# A minibinder against a Cupriavidus surface antigen domain

The target was a surface antigen domain-containing protein from Cupriavidus, possibly represented here by a single domain.

Target sequence: MLAGIVLASFAAGAQAQGNFGFLSDTPLSHLSTEDLSRLEAEVYRVRDEERDAKVTHWKSQTSMPIVEANVTPRTLRRKGTPCRRITVEMRGRGPVLILEPLYCRNAQNAWELQKIDF

The starting design was a helical minibinder of 79 residues.

Starting sequence: SRAEAIEELIDAIIAQLEAEEENPAAIGELLVPVPEEHGPVFDFALRVARQNPPKDPSALRYDPEARENLAKLISLFLQ

The predicted pose of the binder on its target:
């Protein structure tokens, strides 16, 4: 009689730890360390120097795949305090990621990142 | 140090997401200790995390890719 042995193969299928993990496969996850620093510097420059509603176009230099961002300042007041909301719209591989940090002038007239209420 | 602050914030964010999963009625409340100086970055990172919610917050603690992505997010706005 033949030995009809059916072996259960381990499924080497893609594990859930892959491309759809937390913040994985987004423009953020693909930024190099050097481009993270460049983007941070551009956000601060736009916050400090650019006129309201001016869209600044930014492009990564060392990231794979390429990441692009539009950085746009908007001035507003919160309880009499001058503030700027900086919209960072990141595009590239994966879903568009939009980051909107809010900076307000503190008592020393320096920009201070604000807590965002839940 | 900056590196220590980033690691502490990663741990705090993960703990907060775990606590919110266990207690959905407490969403919007600070459930974990966060140093005052890091409150704004913590809150910002949580907003991003909620727009892109993890399937299993407790698994994030041991996921190097998730921790690296959190580090990148924190690094953009940590002074």
């Amino acid at each position: 009689m033949l030995a009809g042995i059916v072996l259960a193969s381990f499924a080497a299928g893609a594990q859930a730890q892959g491309n759809f993990g937390f913040l994985s496969d987004t423009p953020l996850s693909h930024l190099s360390t050097e481009d993270l620093s460049r983007l941070e510097a551009e956000v601060y420059r736009v916050r400090d120097e650019e006129r309201d509603a001016k869209v600044t176009h930014w492009k990564s230099q060392t990231s794979m795949p390429i990441v692009e961002a539009n950085v746009t300042p908007r001035t507003l007041r919160r309880k009499g305090t001058p503030c700027r909301r900086i919209t960072v719209e990141m595009r590239g591989r994966g879903p568009v990621l939009i980051l909107e940090p809010l900076y307000c002038r503190n008592a020393q007239n320096a920009w201070e990142l604000q807590k965002i209420d839940f | 140090s900056r590196a220590e602050a980033i690691e502490e914030l990663i741990d705090a964010i993960i703990a907060q997401l775990e606590a919110e999963e266990e207690n959905p009625a407490a969403i919007g409340e600070l459930l974990v200790p966060v140093p005052e100086e890091h409150g704004p970055v913590f809150d910002f990172a949580l907003r991003v995390a909620r727009q892109n919610p993890p399937k299993d917050p407790s698994a994030l603690r041991y996921d190097p890719e998730a921790r690296e992505n959190l580090a990148k997010l924190i690094s953009l706005f940590l002074q």

The site on the target comprised a loop bearing F22 and L23, a helical stretch from L28 to E40, a patch around L99 and P101, and the C-terminal segment from L113 to F118. The binder approached it mainly with helices 2 and 4.

No experimental measurements were used; all structures and binding effects were computational predictions. Each mutant was built from and compared with the template, meaning the best design up to that point. Edited positions always refer to the binder.

## Helices 2 and 4

The first mutant combined G to E at position 39 with K to R at position 72. G39 had grazed target K115, while K72 lay against target L28 and L36 and hydrogen-bonded to the backbone of S29 and L31. The mutant was predicted to bind more weakly than the template. E39 gained a salt bridge to target K115, but R72 lost the bond to S29, possibly because its broader tip suited those backbone groups less well.

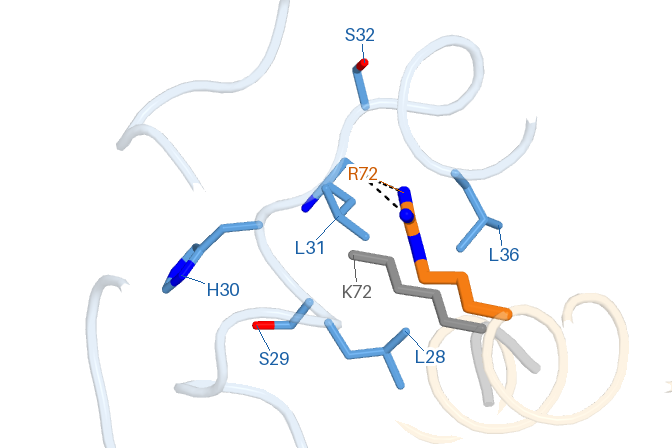
K to R at position 72 near target L28, S29, L31 and L36, with the old side chain gray, the new one orange and target residues blue. In every panel, a dashed line is a polar contact in that particular model; only those that persist from model to model count as bonds in the text.

Next came P to E at position 40 and F to Y at position 44. P40 had rested on target L113, Q114 and K115, and F44 on target L99, E100, P101 and I116. With these edits, the modelled binder appeared to hold the target less tightly. The glutamate kept the proline's partners, but the tyrosine lost target L99 and E100. Both edits brought polar groups to largely nonpolar contacts, which may have been costly.

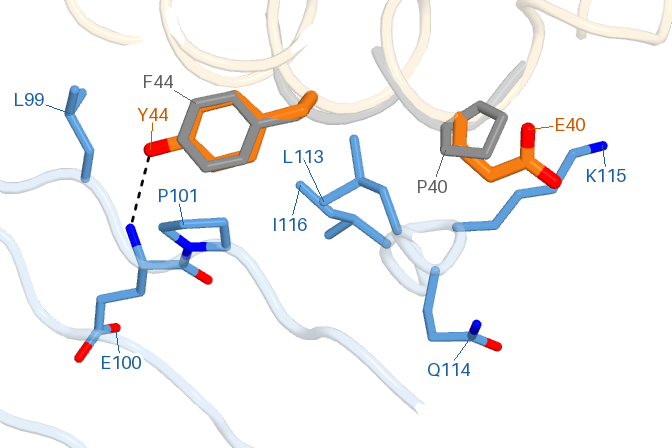
P to E at position 40 and F to Y at position 44, with target L99 to P101 and L113 to I116.

In helix 4, A to M at position 66 was paired with L to A at position 73. A66 had touched target F22, and L73 target L28 and L99. As far as predicted binding went, the pair was severely detrimental. No reliable bound arrangement emerged. Methionine may have crowded F22, or alanine may have left a hydrophobic cavity.

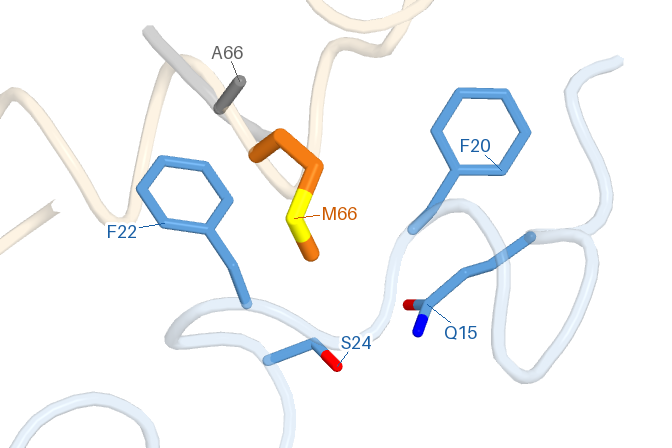
A to M at position 66, with target F20, F22 and S24.

G to A at position 39 was then tried alone, where glycine only brushed target K115. For binding to the target, the edit was computed to be beneficial, and this mutant became the template. Alanine reached K115 just as marginally, although binder L60 now met target G21 and binder L73 met F22. A methyl group may have steadied helix 2, a benefit not evident with glutamate in its paired mutant.

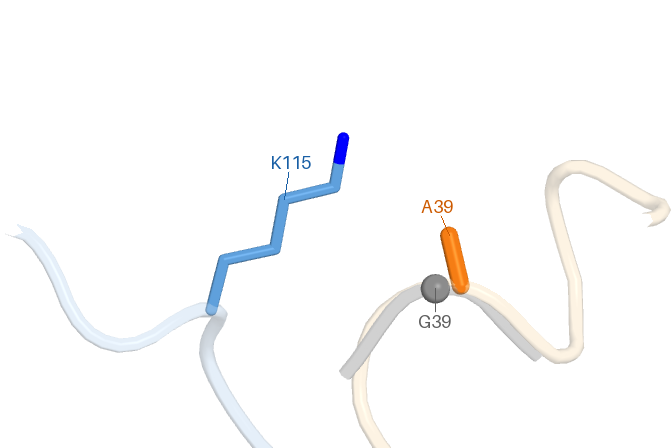
G to A at position 39, beside target K115.

## The binder's termini and helix 2

One mutant carried R to F at both positions 2 and 47. In the template, binder R2 formed a salt bridge with target E40, and binder R47 lay along target I116 and F118. The model suggested that these edits greatly hindered recognition, and neither was kept. F47 retained both partners, whereas F2 had no stable contact. The missing salt bridge was a plausible cause, though a bulky ring at 47 could also have contributed.

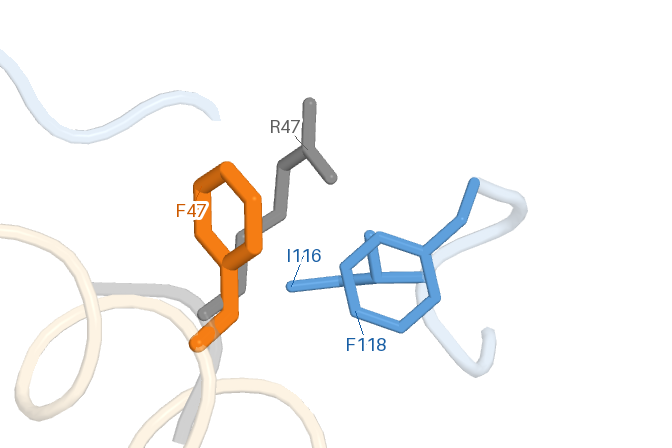
R to F at position 47, with target I116 and F118.

Q to L at position 79 changed the binder's last residue, which had lightly touched target Y44, R47, Y103 and W111. Much weaker binding than the template's was expected for this variant. Leucine kept only a glancing contact with target Y44. Glutamine's amide may have suited this partly polar edge, but such faint contacts hardly explained the size of the effect.

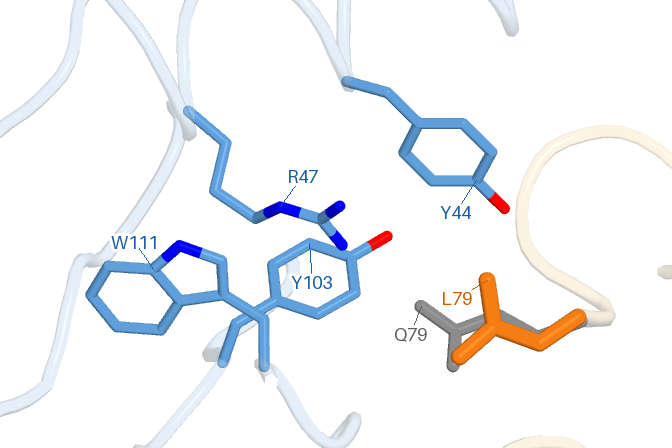
Q to L at position 79, with target Y44, R47, Y103 and W111.

F to Y at position 44 returned, now with P to Y at position 54. F44 had covered target L99, E100 and P101, and P54 had skimmed target G21. With both tyrosines, the binder appeared in the predictions to bind less tightly. The tyrosine at 44 kept its neighbors and added a hydrogen bond to the target E100 backbone, while the one at 54 reached target F22. Burying a hydroxyl or losing proline's rigidity may have outweighed these gains.

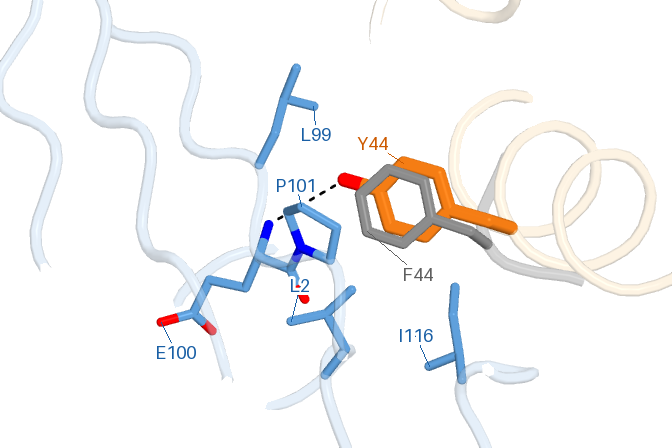
F to Y at position 44, with target L99, E100, P101 and I116.

## Around target F22

L to I at position 70 altered one of the residues leaning on target F22. In terms of predicted binding, it was neutral, and the template stayed. Isoleucine met the same ring, suggesting that the exact branching of the side chain mattered little here.

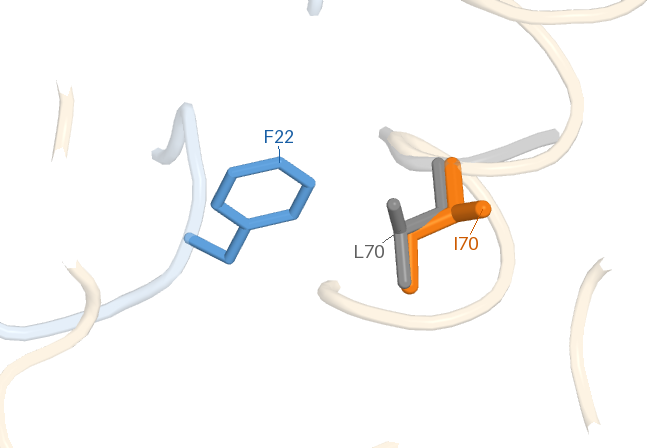
L to I at position 70, beside target F22.

I to R at position 27 was combined with A to I at position 49. I27 had no lasting target contact, while A49 adjoined target F22. For modelled binding, the combination was beneficial, and both edits entered the template. R27 also stayed clear of the target, and I49 sat against F22. The larger hydrophobic side chain plausibly covered the ring better, though an indirect effect of R27 could not be excluded.

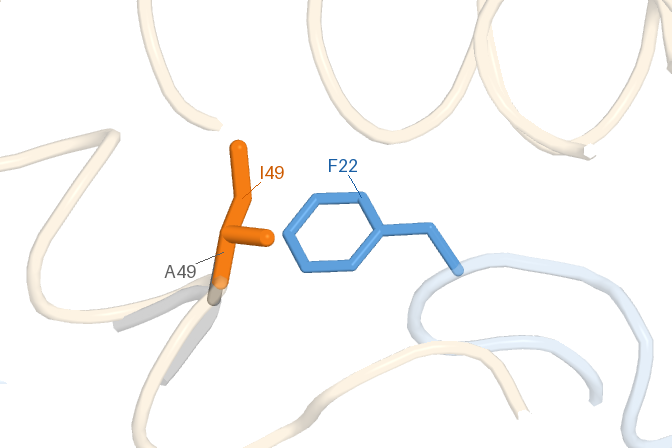
A to I at position 49, beside target F22.

## The target's C-terminal segment and the flanking patches

The next mutant had D to Y at position 43 and R to V at position 47. Binder D43 had contacted target K115 and F118, and binder R47 target I116. The model suggested enhanced recognition, so this became the template. The tyrosine spanned target K115, I116 and F118, the valine touched I116 and F118, and binder Q16 also reached F118. Replacing two charged residues probably gave this largely hydrophobic segment a better partner, although their separate contributions were unknown.

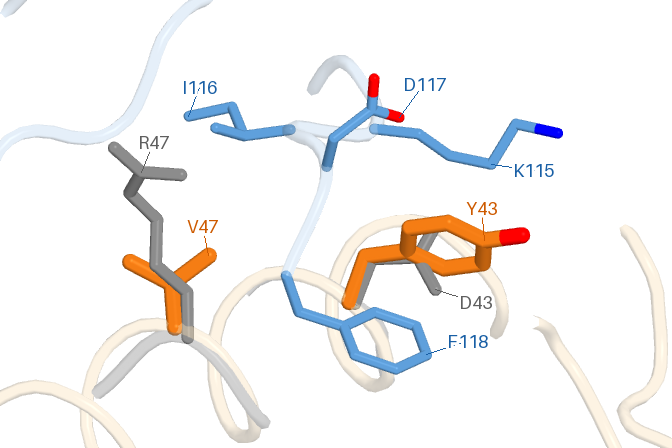
D to Y at position 43 and R to V at position 47, with target K115 to F118.

Y to F at position 43 came with Q to M at position 79. Binder Y43 had lain across target K115, I116 and F118, and Q79 now rested on target Y44. The variant was expected to bind more weakly than the template. Phenylalanine lost target I116, and methionine scarcely reached target Y44. Either loss could have mattered, and the second echoed the leucine at 79.

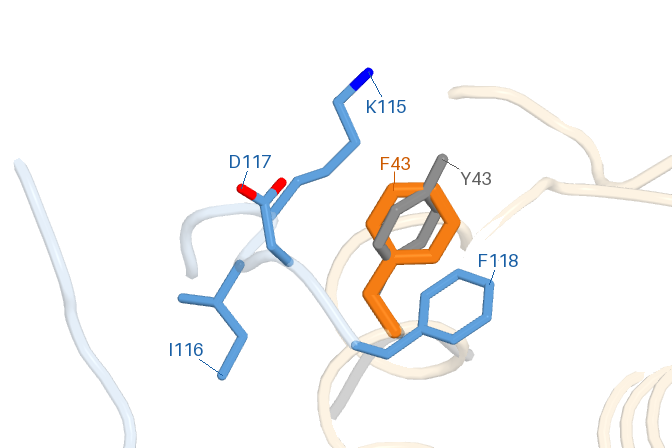
Y to F at position 43, with target K115 to F118.

K to R at position 55 and L to V at position 70 replaced residues touching target N19 and F22, respectively. With these edits, predicted binding appeared about as tight as before, and the template was retained. R55 only grazed target G21, while V70 still met F22. Position 55 seemed peripheral, and position 70 again seemed content with another aliphatic residue.

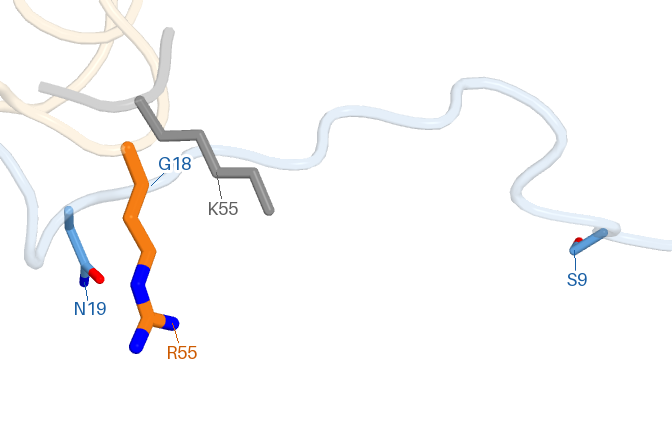
K to R at position 55, with target G18 and N19.

Y to D at position 43 was then joined to F to L at position 44. The two rings had covered target K115, I116 and F118, and target L99 to P101, respectively. As far as computed binding went, the edits were strongly detrimental. Aspartate kept its partners and hydrogen-bonded to the target I116 backbone, but leucine retained only target P101. The smaller side chains probably left too much nonpolar surface uncovered.

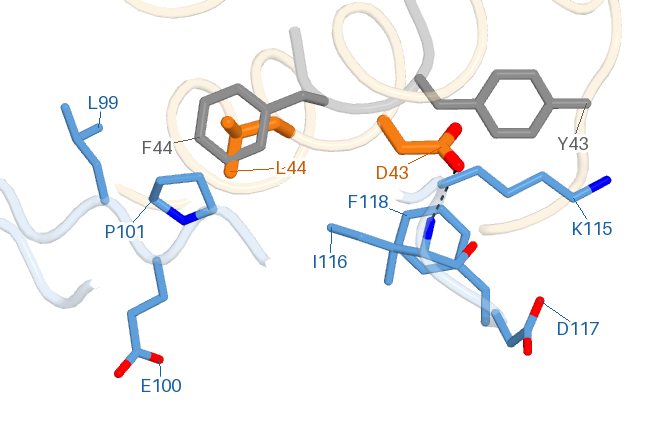
Y to D at position 43 and F to L at position 44, with target L99 to P101 and K115 to F118.

## Helices 3 and 4 and the edges of the site

F to I at position 77 accompanied Q to R at position 79. F77 had bridged target L99 and P101, and Q79 had touched target Y44. For predicted binding, the pair was detrimental. R79 gained a salt bridge to target E40 and hydrogen-bonded through its backbone to target Y44, but I77 lost target L99. The new polar contacts apparently did not offset the loss of the ring, or arginine was itself a poor substitute.

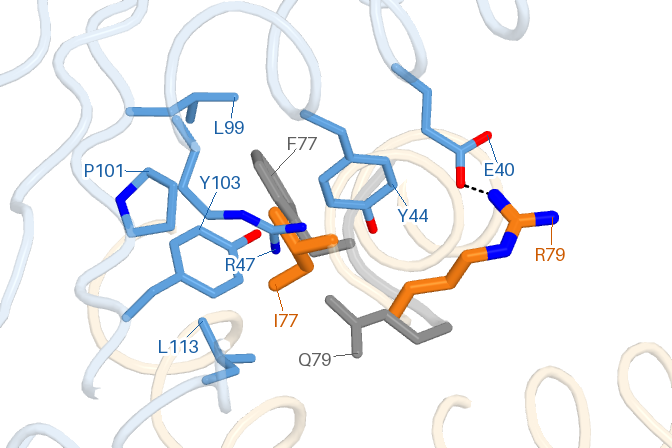
F to I at position 77 and Q to R at position 79, with target E40, Y44, L99 and P101.

A to P at position 59 changed a helix 3 residue that barely reached target F20. The model suggested essentially no effect on recognition, and the edit was not adopted. Proline made no persistent target contact, so this position probably contributed little directly.

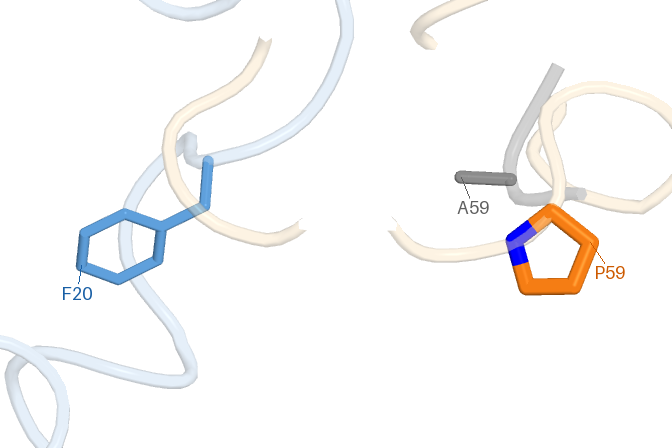
A to P at position 59, near target F20.

S to F at position 75 was paired with L to F at position 76. S75 had skirted target L36 and E40, while L76 nestled against target L36, L39 and E40. This variant was predicted to bind more weakly than the template. F75 met target L36, and F76 additionally reached target V43 and L99. Despite the wider contact, the rings may have been too bulky for helix 4 to seat well.

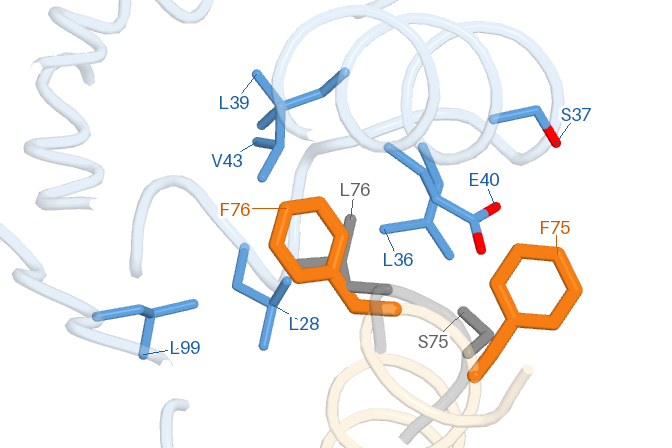
S to F at position 75 and L to F at position 76, with target L36, L39, E40, V43 and L99.

E to P at position 20 came with L to E at position 46. E20 had brushed target F118, and L46 had pressed against it. With these edits, the modelled binder appeared to bind far less tightly. P20 lost contact, E46 barely reached the ring, and binder Q16 also lost target F118. Proline may have disturbed helix 1, and glutamate was probably a poor neighbor for an aromatic ring at the target's negatively charged C-terminus.

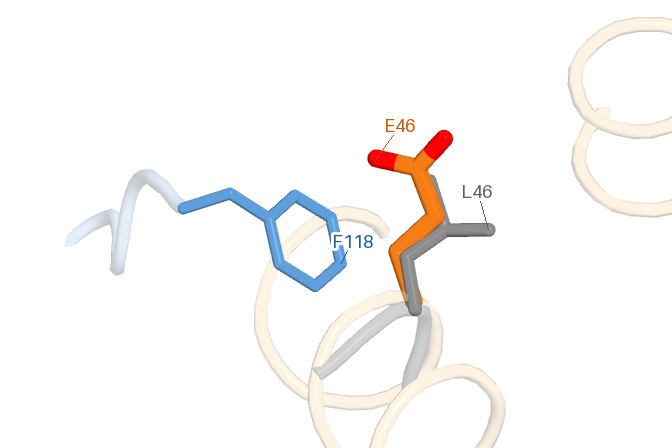
L to E at position 46, beside target F118.

L to H at position 76 changed the leucine lodged against target L36, L39 and E40. In terms of predicted binding, it was highly detrimental, and the complex could not be modelled with confidence. A polar ring probably fitted this mostly hydrophobic spot poorly, consistent with the phenylalanine mutant in suggesting a preference for leucine's shape.

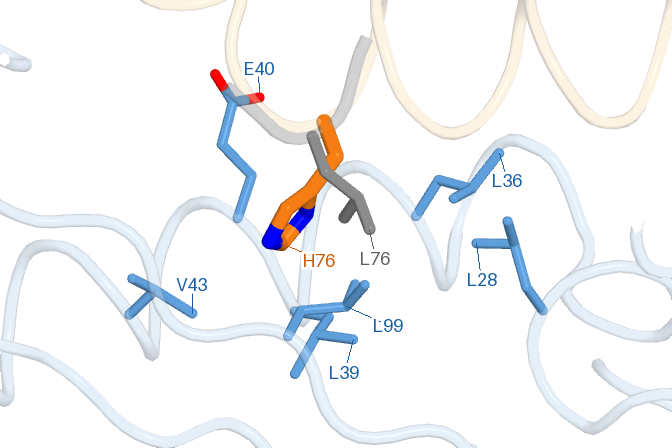
L to H at position 76, laid onto the template's pose, with target L36, L39, E40 and V43.

## The resulting interface

The best design carried I to R at position 27, G to A at 39, D to Y at 43, R to V at 47 and A to I at 49. It was predicted to bind far better than the starting design, with a confidently modelled interface.

Final sequence: SRAEAIEELIDAIIAQLEAEEENPAARGELLVPVPEEHAPVFYFALVVIRQNPPKDPSALRYDPEARENLAKLISLFLQ

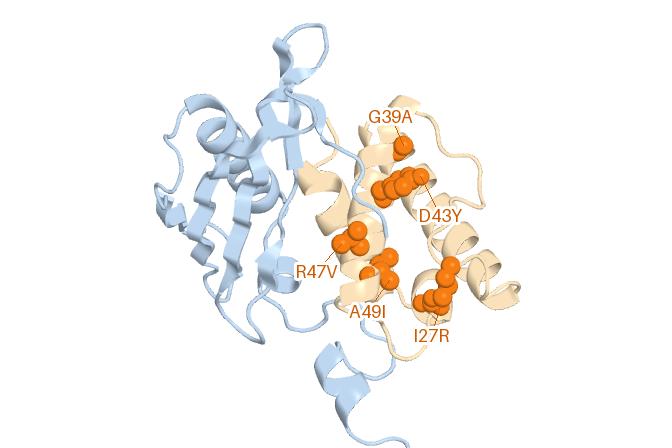
The final complex, with the target pale blue, the binder pale orange and side chains that differ from the start as orange spheres.

The predictions favored hydrophobic cover, closely matched in size, on several patches of this target. Target F22 was surrounded by binder I49, L60, A66, L73 and position 70, which accepted L, I or V. Target L99 and P101 favored phenylalanines at 44 and 77. Target K115 to F118 favored Y43, L46 and V47, with A39 and P40 alongside, and the target helix at L36 and L39 favored leucine at 76. Many of these preferences came from paired edits and remained tentative individually.

Around these patches, the favored design kept binder R2 paired with target E40, N69 and K72 bonded to the target backbone, and glutamine at 79. The predictions argued against rings at 76, smaller side chains at 44, 73 or 77, charge beside target F118, and trading a fitted hydrophobic contact for an extra salt bridge or hydrogen bond.